# Mutating a nanobody against a Mycolicibacterium DUF222 domain-containing protein

Target sequence: MTVLHQPGCNTARPDWITGVAAKLALREGRHDSARDMEIMGWCRAAAMQFVDARIRAFVPLLVERIVSDRIRRERDRRR

Starting nanobody, numbered sequentially along the chain: EVQLVESGGGVVQPGGSLRLSCVASRITFDLLLMAWYRQTPGNQRDWLATIIFDGLTAYADSVKGRFTVSRDNAKNTVYLQMNSLRPEDTALYYCRDEVKKYWGQGTLVTVSS

Here is the predicted structure of the unmutated complex.
Amino acid sequence: MTVLHQPGCNTARPDWITGVAAKLALREGRHDSARDMEIMGWCRAAAMQFVDARIRAFVPLLVERIVSDRIRRERDRRR
Amino acid sequence: EVQLVESGGGVVQPGGSLRLSCVASRITFDLLLMAWYRQTPGNQRDWLATIIFDGLTAYADSVKGRFTVSRDNAKNTVYLQMNSLRPEDTALYYCRDEVKKYWGQGTLVTVSS
């Protein structure tokens, strides 16, 4: 295994998941730290589905859509 | 239950074109991440192209410029337009839902004079 050029490796990976989770939490508007942690967990779990380098650039969009759909389904069940 | 059904395969001369369809039947999928693969006997399935829910795409170098993946969300359908076909494109072509890990049954494309 050769480690080639990875200019963003040391700073980029955790930031995008945190950013997506924060965006989703803000959109939901519950202002609840336990809920923020729950959304973060869902984002991490969704991100783990996508290890394929061919779609790496799309992964933040896919994670956001998957977790957003889950939040919506949870809201709809409560009604 | 999910079923993906490919169609549009057939026999075509070199340089010809075909459009394959992949329809999610009976159950509406969001089709978040869909891909096309192909397989020849004795080999693993080779990835060709990917399309996500908002229309962004990626292609294998071997088909870039010749193949185009597209989608019609109203019909729950993903397409593969294949142009400038070559004998080495002869294969079973599969679509896959990469999120739910479902494969279609495949459609045969034969490029021969």

Every structure and effect described here was computed, and none was measured.

## Ile52→Leu

Under Ile52→Leu, predicted binding was worse than for the starting design, the initial baseline. The binder's Ile52, in CDR2, had rested against the target's Phe58 and Leu62, whereas the leucine variant could not be placed with confidence. The two side chains are hydrophobic isomers, so the site probably cared about shape as well as greasiness.

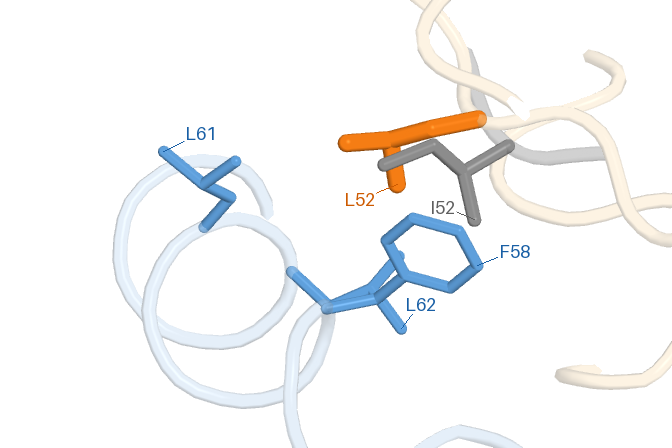
Ile52→Leu beside target Phe58, Leu61 and Leu62, with the old side chain gray, the new one orange and target residues blue. Only one of the repeated predictions is pictured each time, with dashes for its possible hydrogen bonds; only those that persist from model to model count as bonds in the text.

## Phe53→Val

Incorporating Phe53→Val was predicted to reduce affinity. This CDR2 ring had lain across target Leu61, Leu62 and Arg65, and no reliable pose emerged without it. Valine was probably too short to cover that stretch of helix.

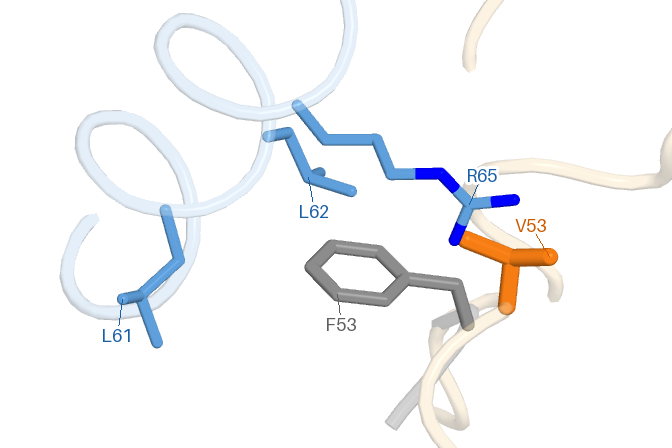
Phe53→Val with target Leu61, Leu62 and Arg65.

## Asp30→Ser + Ile52→Phe

Asp30→Ser + Ile52→Phe was expected to weaken binding greatly. Asp30, in CDR1, had sat near the target's Asp69, so serine could have relieved some repulsion. However, the pose became uncertain, perhaps because a bulky ring could not fit where Ile52 had met target Phe58 and Leu62. The two effects could not be separated.

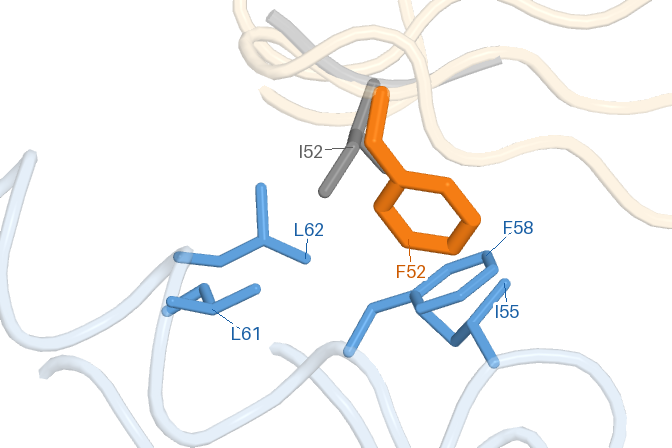
Ile52→Phe, overlaid on the baseline pose, with target Ile55, Phe58, Leu61 and Leu62.

## Leu32→Phe + Leu33→Ile

In the computational screen, Leu32→Phe + Leu33→Ile was predicted to weaken binding sharply. In CDR1, Leu32 had contacted target Arg65 and Ile66, while Leu33 reached target Phe50, Ile55 and Leu62. The variant had no dependable pose. Both replacements were still hydrophobic, so added bulk or shifted branching may have spoiled the fit.

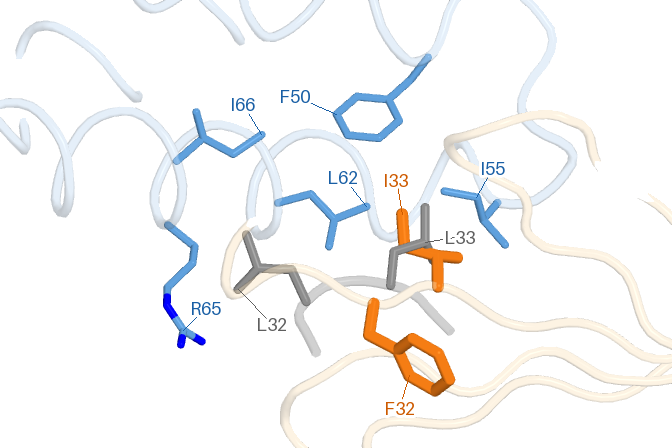
Leu32→Phe + Leu33→Ile with target Phe50, Ile55, Leu62, Arg65 and Ile66.

## Lys101→Ser

Under Lys101→Ser, predicted binding was much better, and this variant became the baseline. The CDR3 lysine had only grazed target Gln49, and serine made no lasting contact. Elsewhere, target Ile55 lost the binder's Leu33 but gained its framework Trp47 and CDR2 Ala58. Removing a long, charged side chain may have let the nanobody settle differently, though these contacts hardly explained so large a gain.

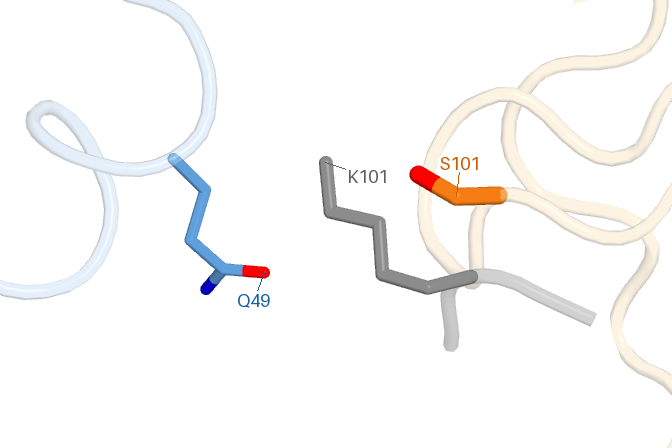
Lys101→Ser with target Gln49.

## Asp30→Pro + Ala58→Lys

Incorporating Asp30→Pro + Ala58→Lys was predicted to reduce affinity severely, and the pose was unresolved. Proline restricts the backbone and could have distorted CDR1 near target Asp69. Lysine put length and charge where the binder's small Ala58 had nestled against target Ile55 and Phe58. Either could have been costly.

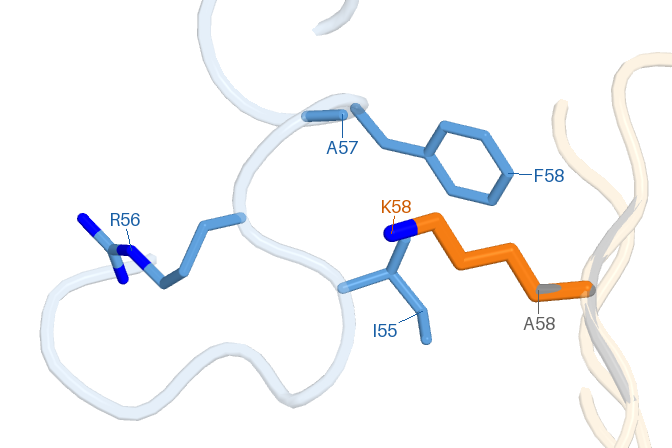
Ala58→Lys, overlaid on the baseline pose, with target Ile55, Arg56, Ala57 and Phe58.

## Asp54→Glu + Val99→Ile

Asp54→Glu + Val99→Ile was expected to weaken binding substantially. The binder's Asp54, in CDR2, had just brushed target Leu61, and Val99, in CDR3, had leaned on target Phe50. Each mutation added only one carbon, yet no convincing pose remained, and the old contacts did not reveal why.

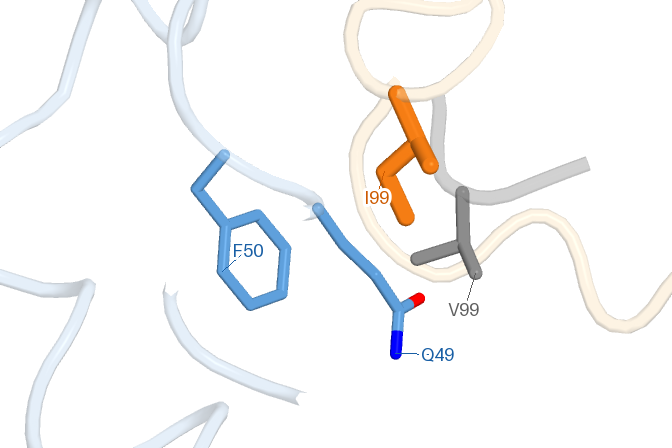
Val99→Ile with target Gln49 and Phe50.

## Phe29→Glu + Val99→Ile

Phe29→Glu + Val99→Ile was predicted to strengthen binding, and both mutations joined the baseline. Position 29, in CDR1, had no persistent target contact before or after, while Ile99 kept valine's contact with target Phe50. A slightly larger hydrophobe could suit that ring, but neither mutation could be credited alone. Since isoleucine was tolerated here, Asp54→Glu became the likelier liability in the previous variant.

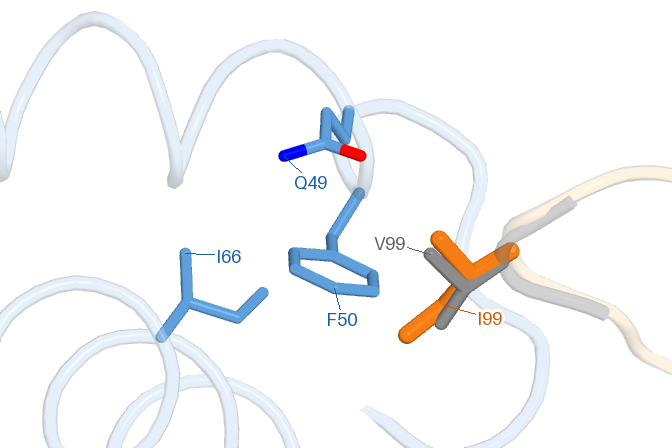
Val99→Ile, with the old binder overlaid on the new pose, beside target Gln49, Phe50 and Ile66.

## Ile52→Gly + Phe53→Leu

Under Ile52→Gly + Phe53→Leu, predicted binding was far worse, with no trustworthy pose. In this baseline, Ile52 touched target Phe58, Leu61 and Leu62, and Phe53 covered both leucines and Arg65. Losing one side chain entirely and the neighboring ring probably stripped away much of the hydrophobic core.

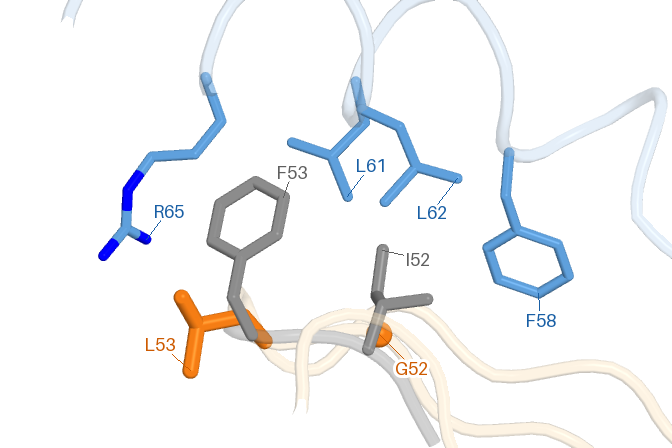
Ile52→Gly + Phe53→Leu with target Phe58, Leu61, Leu62 and Arg65.

## Asp30→Trp

Incorporating Asp30→Trp was predicted to reduce affinity. Although still near target Asp69, the binder's Asp30 by now lay against target Arg65 and formed a salt bridge with it. Tryptophan made no stable target contact, suggesting that the aspartate's attraction to the arginine had outweighed the nearby repulsion.

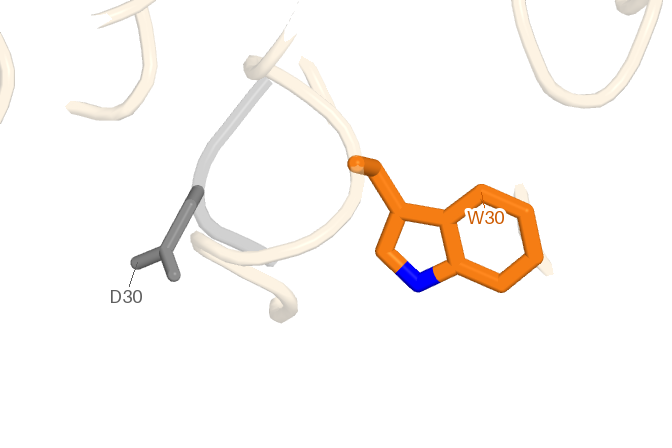
Asp30→Trp, with the old binder overlaid on the new pose and no target residue near enough to draw.

## Asp30→Arg + Leu33→Val

Asp30→Arg + Leu33→Val was expected to weaken binding drastically, and the variant could not be positioned reliably. Arginine might have complemented target Asp69, but it also replaced the salt bridge partner of target Arg65 with a like charge. Valine shortened a side chain that had reached target Phe50 and Leu62. Both were plausible causes.

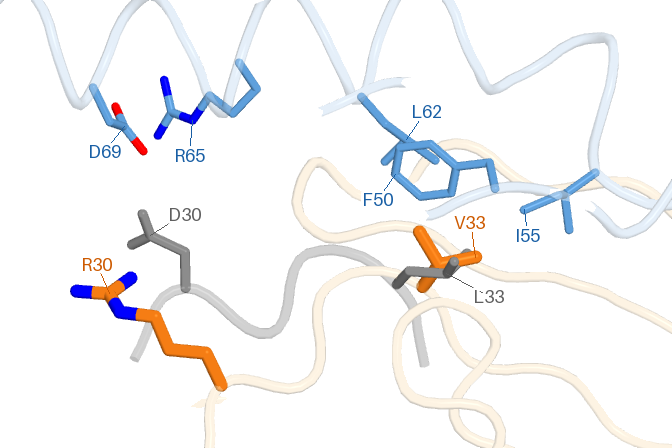
Asp30→Arg + Leu33→Val with target Phe50, Ile55, Leu62, Arg65 and Asp69.

## Asp54→Asn + Thr57→Ser

In the screen, Asp54→Asn + Thr57→Ser was predicted to strengthen binding, and the pair was carried forward. Before and after, these CDR2 positions only skimmed target Leu61 and Phe58, respectively. A hydrogen bond from the binder's Tyr37 to target Arg54 disappeared. Less charge and bulk beside a hydrophobic patch may have helped, but the contacts offered no clear explanation.

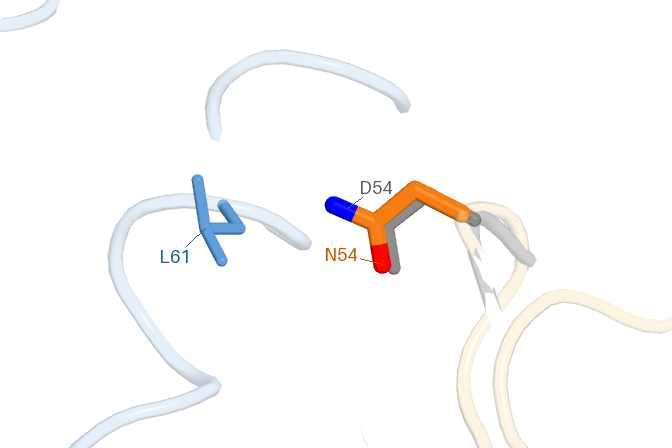
Asp54→Asn with target Leu61.

## Ile52→Asp + Phe53→Tyr

Under Ile52→Asp + Phe53→Tyr, predicted binding was much worse, and no credible pose was found. Aspartate brought a charge to the position facing target Phe58, Leu61 and Leu62, where shedding its water would be expensive. Tyrosine added a hydroxyl to the ring that had covered those leucines and Arg65. The charge seemed the greater problem, although neither was tested alone.

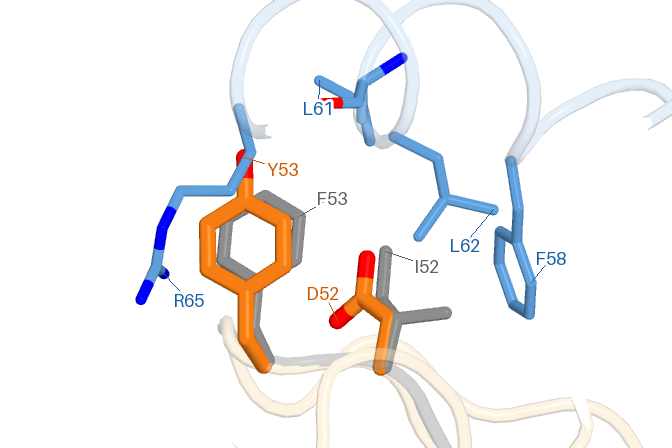
Ile52→Asp + Phe53→Tyr, overlaid on the baseline pose, with target Phe58, Leu61, Leu62 and Arg65.

## Ser57→Thr + Ala58→Lys

Incorporating Ser57→Thr + Ala58→Lys was predicted to reduce affinity. The restored threonine, like serine, scarcely met target Phe58. Lysine kept alanine's contact with that ring but traded target Ile55 for the positively charged Arg54.

The binder's Trp47 also lost target Ile55, and its Thr50 lost target Phe58. New contacts from Asp30 (a salt bridge), Leu32 and Leu33 to target Arg65, Ile66 and Ile55, respectively, apparently did not compensate.

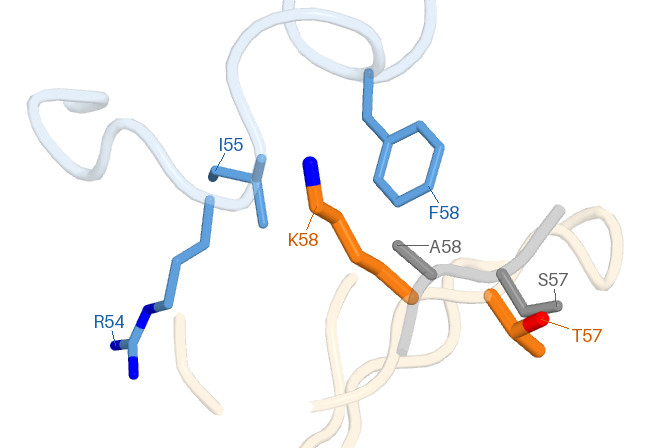
Ser57→Thr + Ala58→Lys with target Arg54, Ile55 and Phe58.

## Phe53→Leu + Ser57→Glu

Phe53→Leu + Ser57→Glu was expected to weaken binding markedly, and the pose was again uncertain. Leucine removed the aromatic surface over target Leu61, Leu62 and Arg65, while glutamate put a charge at the edge of target Phe58. The result fitted a need for phenylalanine at 53 without isolating it.

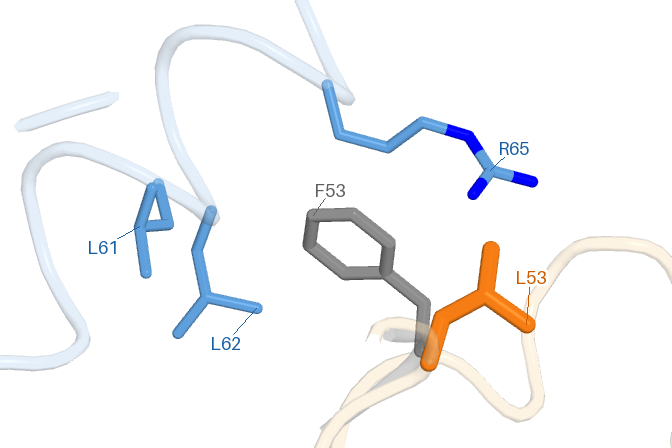
Phe53→Leu, overlaid on the baseline pose, with target Leu61, Leu62 and Arg65.

## Leu56→Phe + Ile99→Tyr

Leu56→Phe + Ile99→Tyr was predicted to leave binding essentially unchanged, so the baseline stayed. In CDR2, Phe56 kept leucine's contact with target Phe58 and added Leu61. Tyr99 kept target Phe50, reached Ile66, and both touched and hydrogen-bonded to Gln49.

Elsewhere, the binder's Asp30 paired with target Arg65, Leu32 met target Ile66, and Tyr37 regained its hydrogen bond to target Arg54. More contacts did not translate into better predicted binding, possibly because fitting the larger rings carried its own cost.

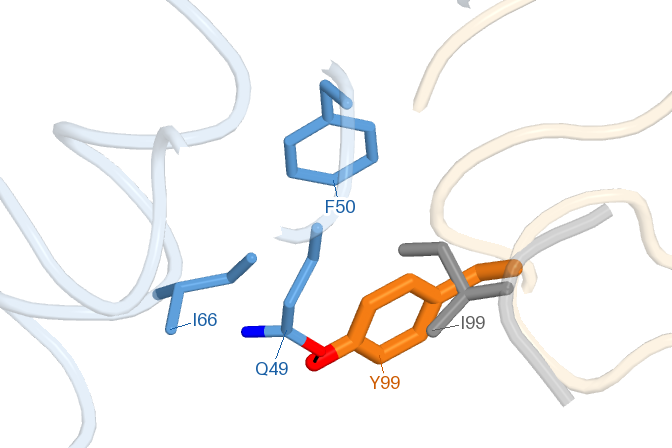
Ile99→Tyr with target Gln49, Phe50 and Ile66.

## Leu56→Phe + Ala58→Val

Under Leu56→Phe + Ala58→Val, predicted binding was worse. Phe56 again reached target Phe58 and Leu61, while the binder's Val58 kept target Phe58 but lost Ile55. The binder's Trp47 also lost target Ile55, Leu33 picked it up, and Thr50 shifted onto it from target Phe58. The resemblance to the Ser57→Thr + Ala58→Lys variant suggested that extra bulk at binder position 58 disturbed this corner.

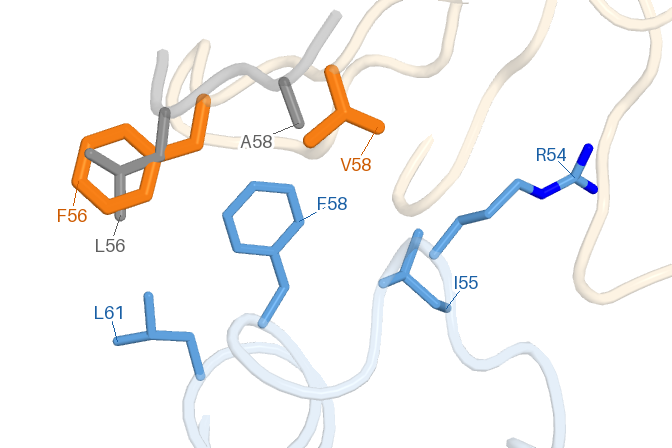
Leu56→Phe + Ala58→Val with target Arg54, Ile55, Phe58 and Leu61.

## The best design

The best design carried Phe29→Glu + Asp54→Asn + Thr57→Ser + Val99→Ile + Lys101→Ser. It was predicted to bind far better than the start, with a confidently modelled interface.

Its sequence: EVQLVESGGGVVQPGGSLRLSCVASRITEDLLLMAWYRQTPGNQRDWLATIIFNGLSAYADSVKGRFTVSRDNAKNTVYLQMNSLRPEDTALYYCRDEIKSYWGQGTLVTVSS

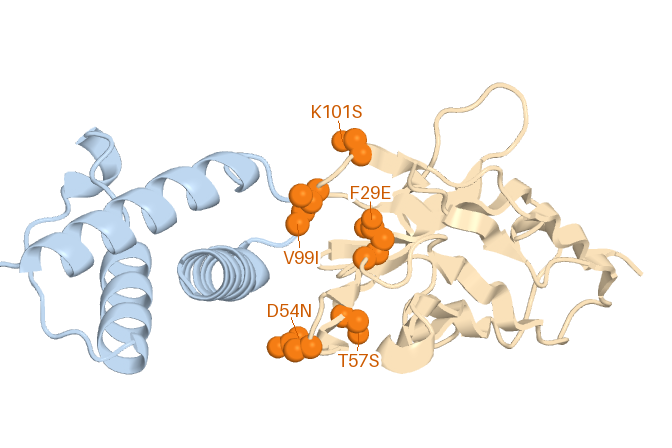
The whole final complex, with the target pale blue, the binder pale orange and the mutated side chains as orange spheres.

## What this target wants from a binder

The predictions favored a closely fitted hydrophobic face over the target's helical Phe58, Leu61 and Leu62. The binder's Ile52 and Phe53 formed its core, supported by Thr50 and Leu56 on target Phe58, Leu33 on target Leu62, and Leu32 on target Arg65. Every variant that altered binder position 32, 33, 52 or 53 fared worse, even with similar chemistry, though most were paired mutations.

At the target's Arg54 and Ile55 loop, the models favored Trp47 alongside a small Ala58 on the binder. Position 99 suited a hydrophobic side chain against target Phe50, with isoleucine retained. Aspartate remained the preferred residue at binder position 30, perhaps through its intermittent salt bridge to target Arg65.

The predicted gains came mostly from mutations at the margins: serine at 101 by itself, glutamate at 29 paired with Ile99, and asparagine at 54 paired with Ser57. The predictions argued against reshaping or charging the core, enlarging binder position 58, placing glutamate at binder position 54 or 57, and treating extra contacts as proof of improvement.